# Substitutions in a minibinder against a D-alanyl carrier protein

Target, a D-alanyl carrier protein from Eubacteriales: MEEQIIAMLGDICGADPGEIQPDTALFDEGILDSFGLVQLIVALEEAFGVALDPAELERAQMATPDAIAATVRAAQG

Starting binder, 82 residues: MSRRAREKIERADRLFRRDLAKYSPEMADIFKDLYPEVPARSLKKGKEGMQNLLKLIERSPKYSDEAVQAVKDAVEELKREL

The target site combines a largely nonpolar helical face (S34, F35, L37, V38, I41, V42) with the loop from L52 to E58. Target F27, R59 and the acidic D33, E45 and E46 lie around them. The binder meets this site mainly through its second and third helices and adjoining loops.

All structures and effects here are predicted, and none comes from measurement. Each candidate is compared with the reference, the best design up to that point.

## M27→H/L56→R

With M27→H/L56→R in place, predicted binding falls sharply. In the reference, binder M27 rests on target L57 and E58, and binder L56 sits against target V38, I41, V42 and P54. The candidate has no reliable pose. A charge in that nonpolar patch is a plausible cause, but the substitutions are not tested separately.

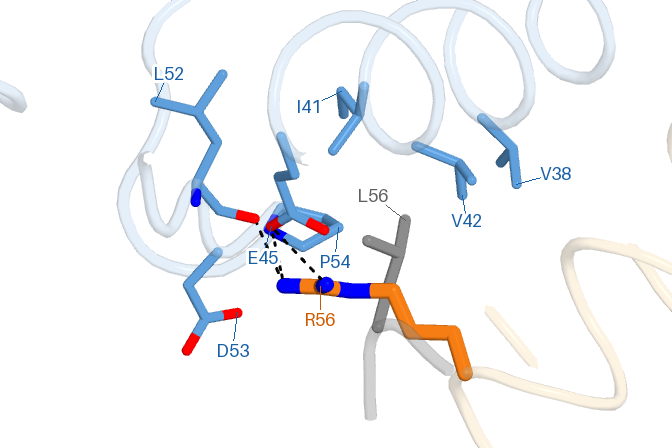
L56→R beside target V38, I41, V42 and P54, with the old side chain gray, the new one orange and target residues blue. Only one of the repeated predictions is pictured each time, with dashes for its possible hydrogen bonds; the text counts only contacts that most of the models share.

## N52→A

N52→A yields a binder predicted to be about equivalent to the reference, which is retained. The asparagine in helix 3 hydrogen-bonds to target Q39 and lies against V42, whereas alanine only grazes them and V38. The hydrogen bond appears dispensable.

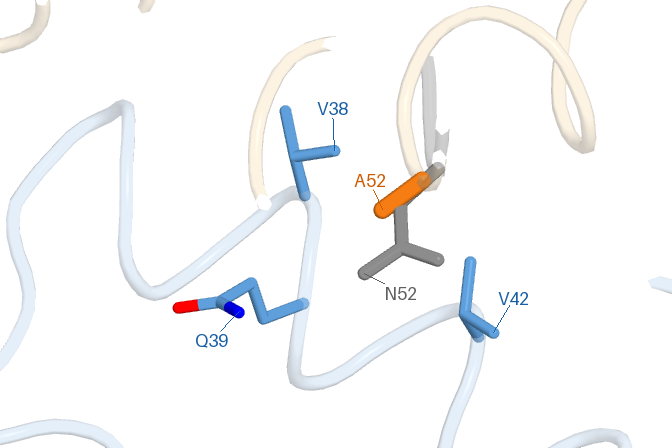
N52→A with target V38, Q39 and V42.

## F31→Y/K45→R/L56→K

Of the reference and the F31→Y/K45→R/L56→K candidate, the better predicted binder is the reference, by a wide margin. Binder F31 normally covers target S34, L37 and V38, while binder K45 only skims F35. No dependable pose emerges. Both the added hydroxyl and the charge at position 56 bring polarity to nonpolar contacts, so either could be responsible.

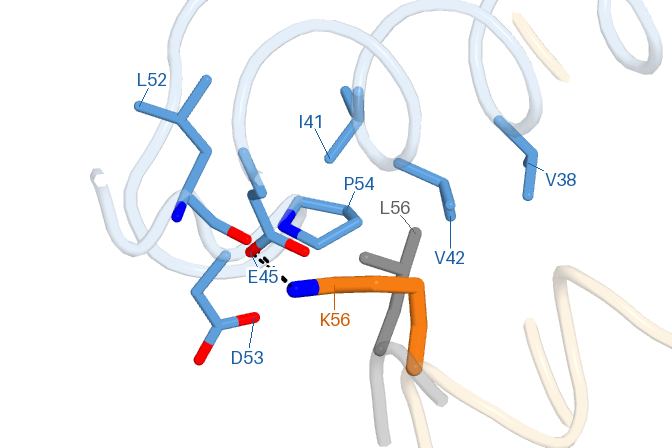
L56→K with target V38, I41, V42 and P54.

## Y63→M

In the Y63→M candidate, predicted recognition of the target is poorer than in the reference. The loop tyrosine lies against target D53 and hydrogen-bonds to it and to the A55 backbone. Methionine has no hydroxyl and merely brushes A55, which probably explains the decline. Binder E26 and L34 also lose hydrogen bonds to the target.

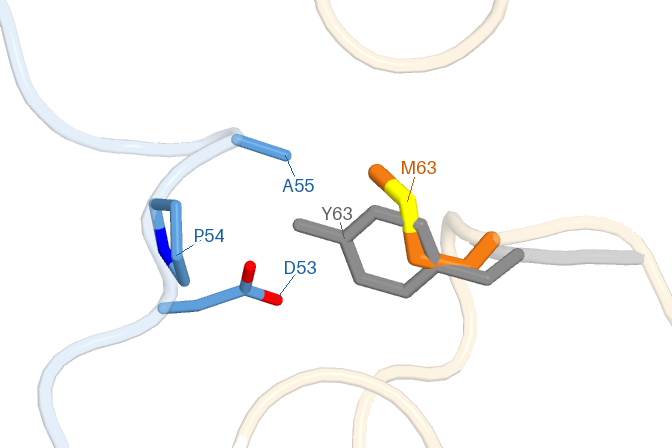
Y63→M with target D53, P54 and A55.

## L34→R/E37→D/E48→D

With L34→R/E37→D/E48→D in place, modelled binding stays about level, and the reference stands. Arginine gives up the leucine's packing on target S34 and F35 and its backbone hydrogen bond to S34. Binder D37 no longer holds a negative charge near target D33, and position 48 stays marginal to target Q39. Reduced repulsion may offset the lost packing.

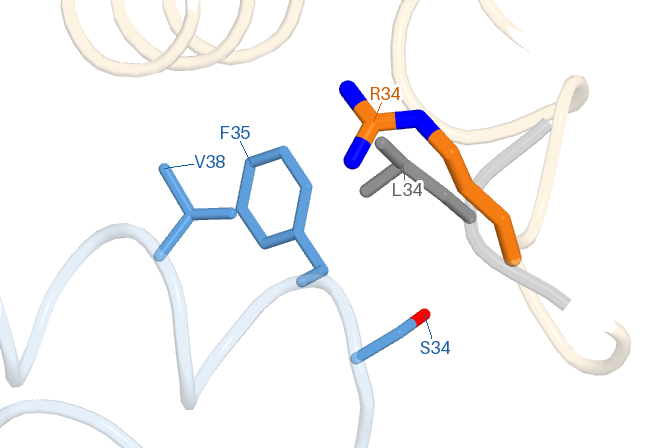
L34→R with target S34, F35 and V38.

## G46→A

G46→A yields a binder with about the same predicted affinity, and it is not adopted. Neither residue at this helix 3 position keeps a steady contact with the target. Binder N52 loses its hydrogen bond to target Q39, again without evident cost.

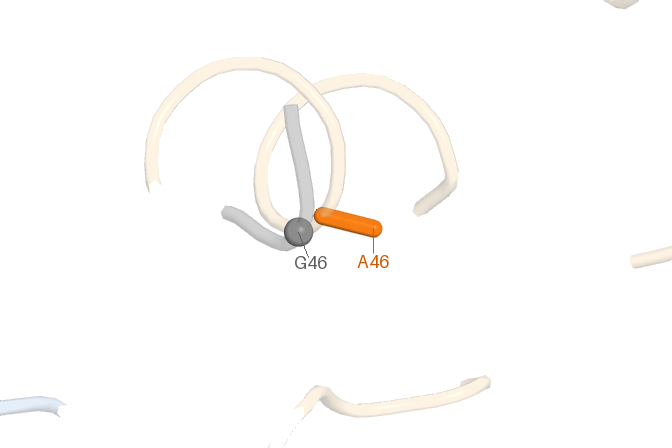
G46→A, with no target residue near enough to be drawn.

## S24→N/K62→Y

Between the reference and S24→N/K62→Y, the better predicted binder is the candidate, which becomes the reference. Binder N24 keeps the serine's packing on target A55 and hydrogen bond to the L57 backbone, and adds a bond to the P54 backbone. Binder Y62 trades a salt bridge with target E56 for a hydrogen bond and extends its packing to D53. Both loop residues engage more of the target loop, so the gain cannot be assigned to one.

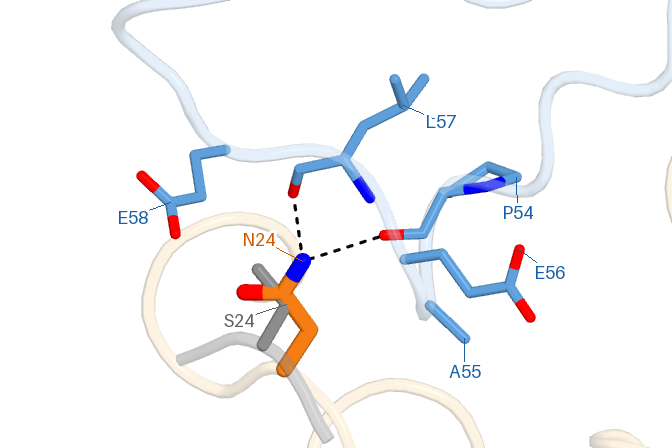
S24→N with target residues P54 to E58.

## Y35→R/K44→R

In the Y35→R/K44→R candidate, computed recognition improves, and both substitutions are carried forward. Binder Y35 packs against target F35, whereas the arginine only grazes S34. Binder M50 now contacts F35, and position 44 has no steady target contact before or after. These changes do not clearly explain the gain.

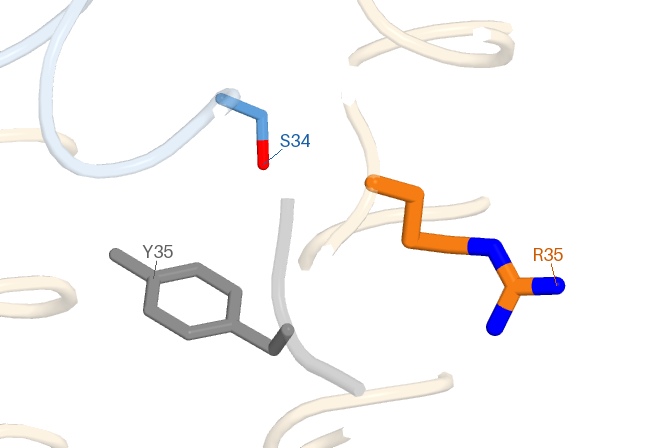
Y35→R near target S34, with the old binder laid onto the new pose.

## G46→A/E58→S

With G46→A/E58→S in place, predicted binding falls. Binder position 46 skims target F35 with either residue, and binder position 58 has no steady target contact, so the contacts offer no explanation. G46→A alone is neutral on the earlier reference, which casts suspicion on E58→S, although the background differs.

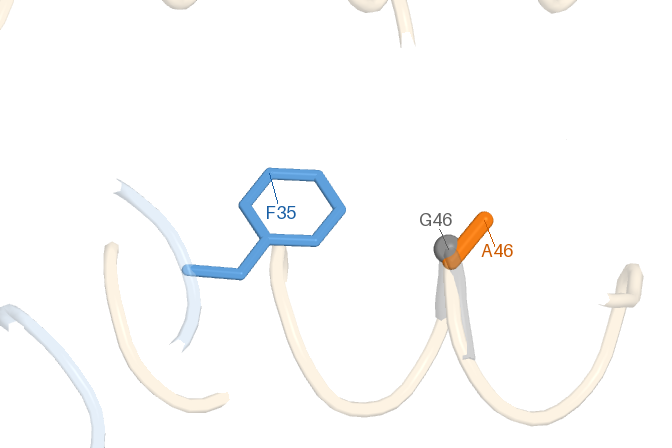
G46→A with target F35.

## K55→R

K55→R yields a much looser binder in the prediction. The helix 3 lysine lies on target V42 and forms a salt bridge with E46. Arginine keeps both and adds a bridge to target E45, but binder L34 loses its packing on target F27 and L37 and its backbone bond to S34. The larger side chain may shift the binder at the expense of helix 2.

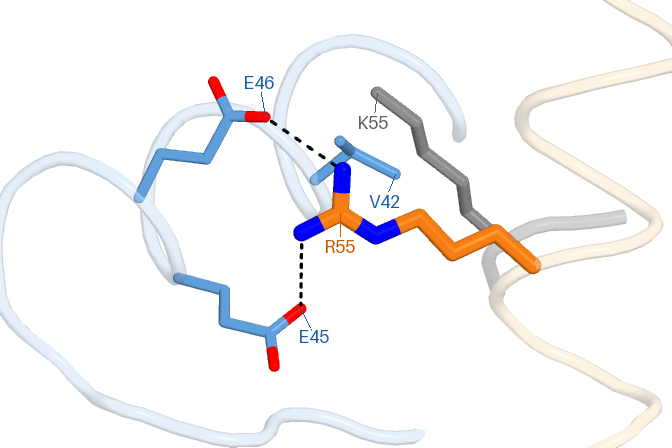
K55→R with target V42, E45 and E46.

## I30→V/L43→I/K45→E

Of the reference and I30→V/L43→I/K45→E, the candidate is predicted to bind better and becomes the new reference. Binder V30, though smaller than isoleucine, still packs against target F27 and R59. Position 43 remains without steady contact, and position 45 still just brushes target F35. Binder E26 regains a hydrogen bond to the target R59 backbone, which may help, but no substitution can be credited individually.

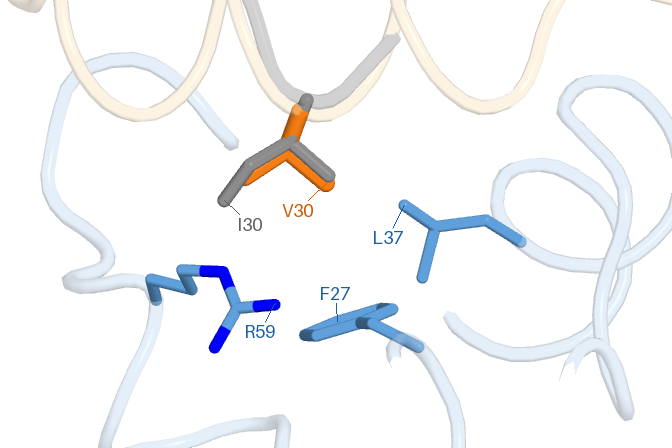
I30→V with target F27, L37 and R59.

## N52→K/L53→G

In the N52→K/L53→G candidate, predicted recognition is far poorer. Binder K52 gains packing on target V42, but glycine nearly abolishes the contact of binder L53 with target V38. Binder K55 also loses its hold on target V42 and E46. Glycine removes nonpolar surface and tends to destabilize helices, making it the likelier cause, though the lysine may contribute.

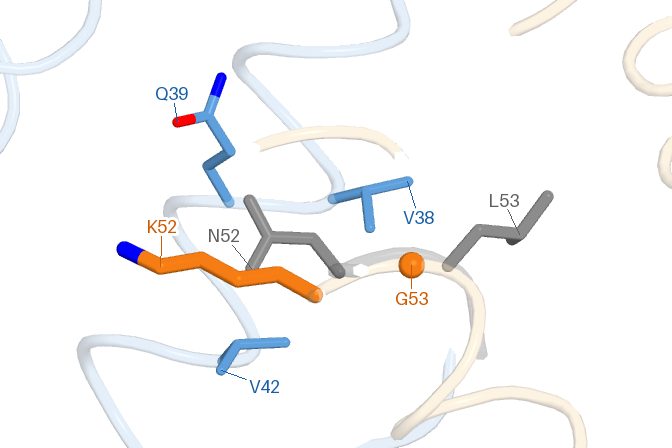
N52→K/L53→G with target V38, Q39 and V42.

## M27→L/Y62→L

With M27→L/Y62→L in place, expected binding drops steeply. Binder M27 spans target P54, L57 and E58, while the shorter, branched leucine reaches only P54. Binder L62 retains target A55 but loses the tyrosine's packing on D53 and E56 and its hydrogen bond to E56. Reduced coverage of the target loop from both positions probably accounts for the drop.

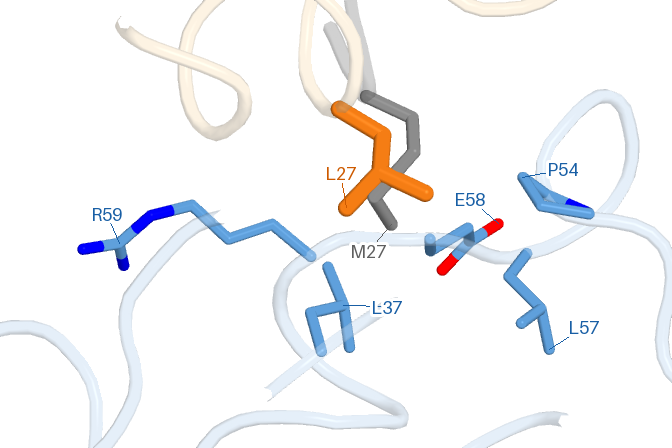
M27→L with target L37, P54, L57, E58 and R59.

## F31→Y

F31→Y alone yields a far weaker predicted binder. The ring in helix 2 still contacts target S34, L37 and V38 but loses P54. The only chemical difference is a hydroxyl, which apparently fits poorly in this mostly nonpolar space. This substitution may also have contributed to the outcome of F31→Y/K45→R/L56→K.

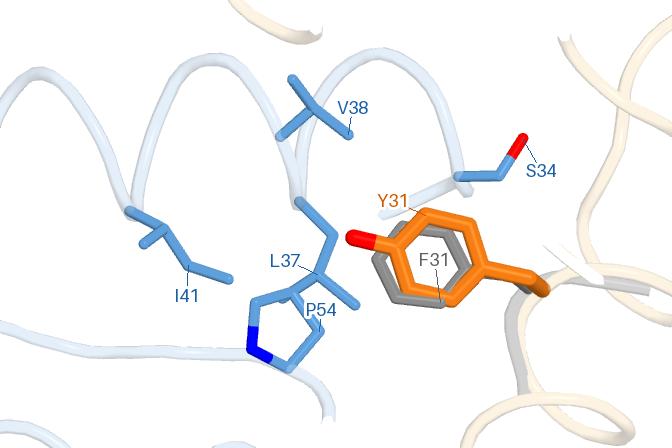
F31→Y with target S34, L37, V38, I41 and P54.

## R41→N

Between the reference and R41→N, the better predicted binder is the candidate, and it is carried forward. The loop arginine forms a salt bridge with target D33 and lies against F35, whereas asparagine makes no steady contact. Binder E45 also comes near the like-charged target D33. The contacts, which look less favorable, do not explain the improvement.

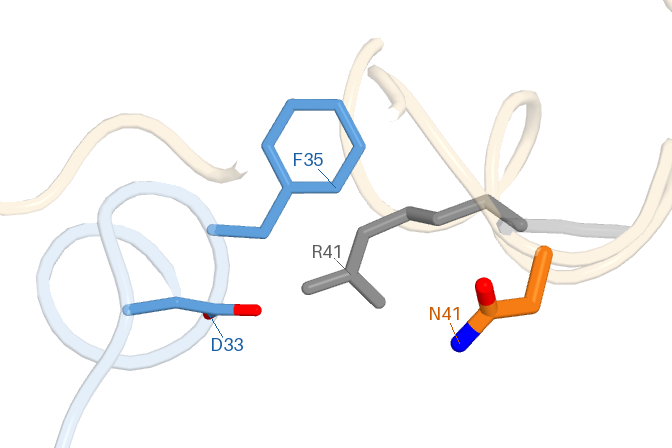
R41→N with target D33 and F35.

## F31→Q/G49→V

In the F31→Q/G49→V candidate, modelled recognition is much poorer. Binder Q31 hydrogen-bonds to target S34 but gives up packing on L37, V38 and P54. Binder V49 presses against target F35 and Q39, where glycine only skims F35, and other contacts rearrange. The result is consistent with a need for a nonpolar ring at position 31, although the valine's bulk may also matter.

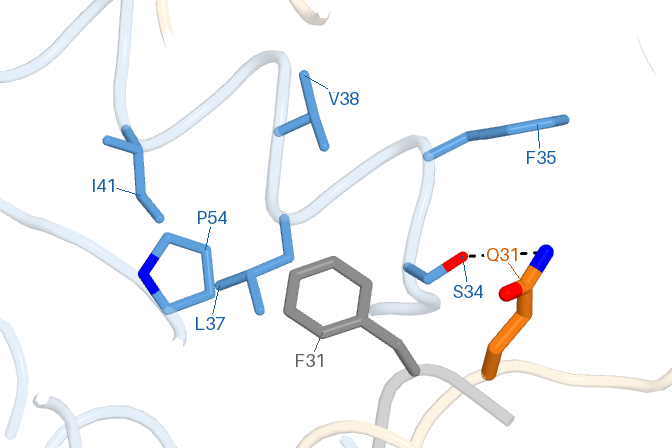
F31→Q with target S34, F35, L37, V38, I41 and P54.

## E26→W/G46→I/Y63→K

With E26→W/G46→I/Y63→K in place, predicted binding falls markedly. In the reference, binder E26 lies against target R59 and hydrogen-bonds to its backbone, binder G46 grazes target F35, and binder Y63 hydrogen-bonds to target D53. The candidate cannot be placed reliably. Loss of those polar contacts and added bulk are both possible causes.

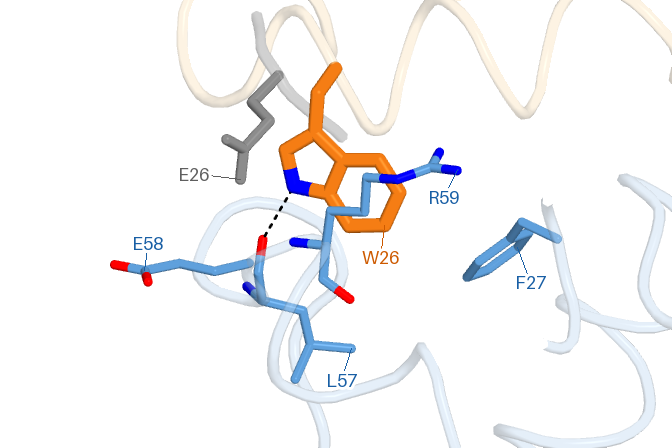
E26→W with target F27, L57, E58 and R59.

## The resulting binder

The best design is the R41→N candidate, which carries S24→N/I30→V/Y35→R/R41→N/L43→I/K44→R/K45→E/K62→Y. It is predicted to bind far better than the starting binder, with a confidently modelled interface.

Final sequence: MSRRAREKIERADRLFRRDLAKYNPEMADVFKDLRPEVPANSIREGKEGMQNLLKLIERSPYYSDEAVQAVKDAVEELKREL

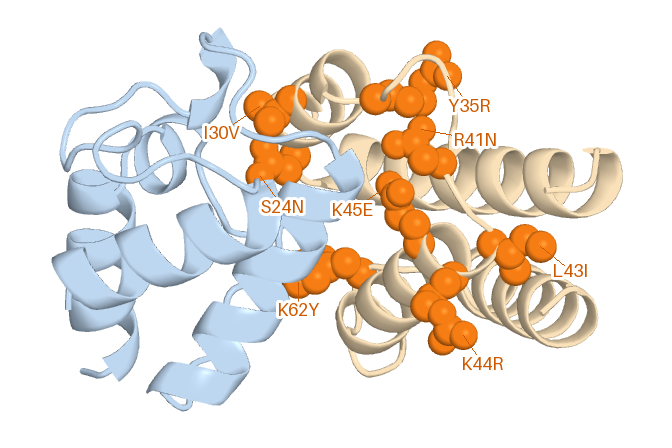
The final complex, with the target pale blue, the binder pale orange and side chains that differ from the start as orange spheres.

## What the predictions favor

The predictions favor a nonpolar center, with binder F31, L53 and L56 covering target L37, V38, I41 and P54. The clearest preference is for phenylalanine over tyrosine at position 31. Charges at 56 and glycine at 53 also appear best avoided, although they occur only in combined substitutions. Binder V30 and L34 pack against target F27, and binder M50 against F35.

Along the target loop, the favored arrangement pairs the nonpolar binder L20 and long, flexible M27 with hydrogen-bonding side chains. Binder N24 and E26 bond to the target backbone, S60 and Y63 to target D53, and Y62 to target E56. Tyrosine is preferred to methionine at 63, and the leucine pair at 27 and 62 is disfavored.

At the edge, the predictions favor lysine over arginine at binder position 55, opposite target E46, and asparagine over arginine at 41, while position 52 tolerates alanine. Both arginines offer an extra salt bridge yet give weaker predicted binding, so charge pairing alone is a poor guide for this target.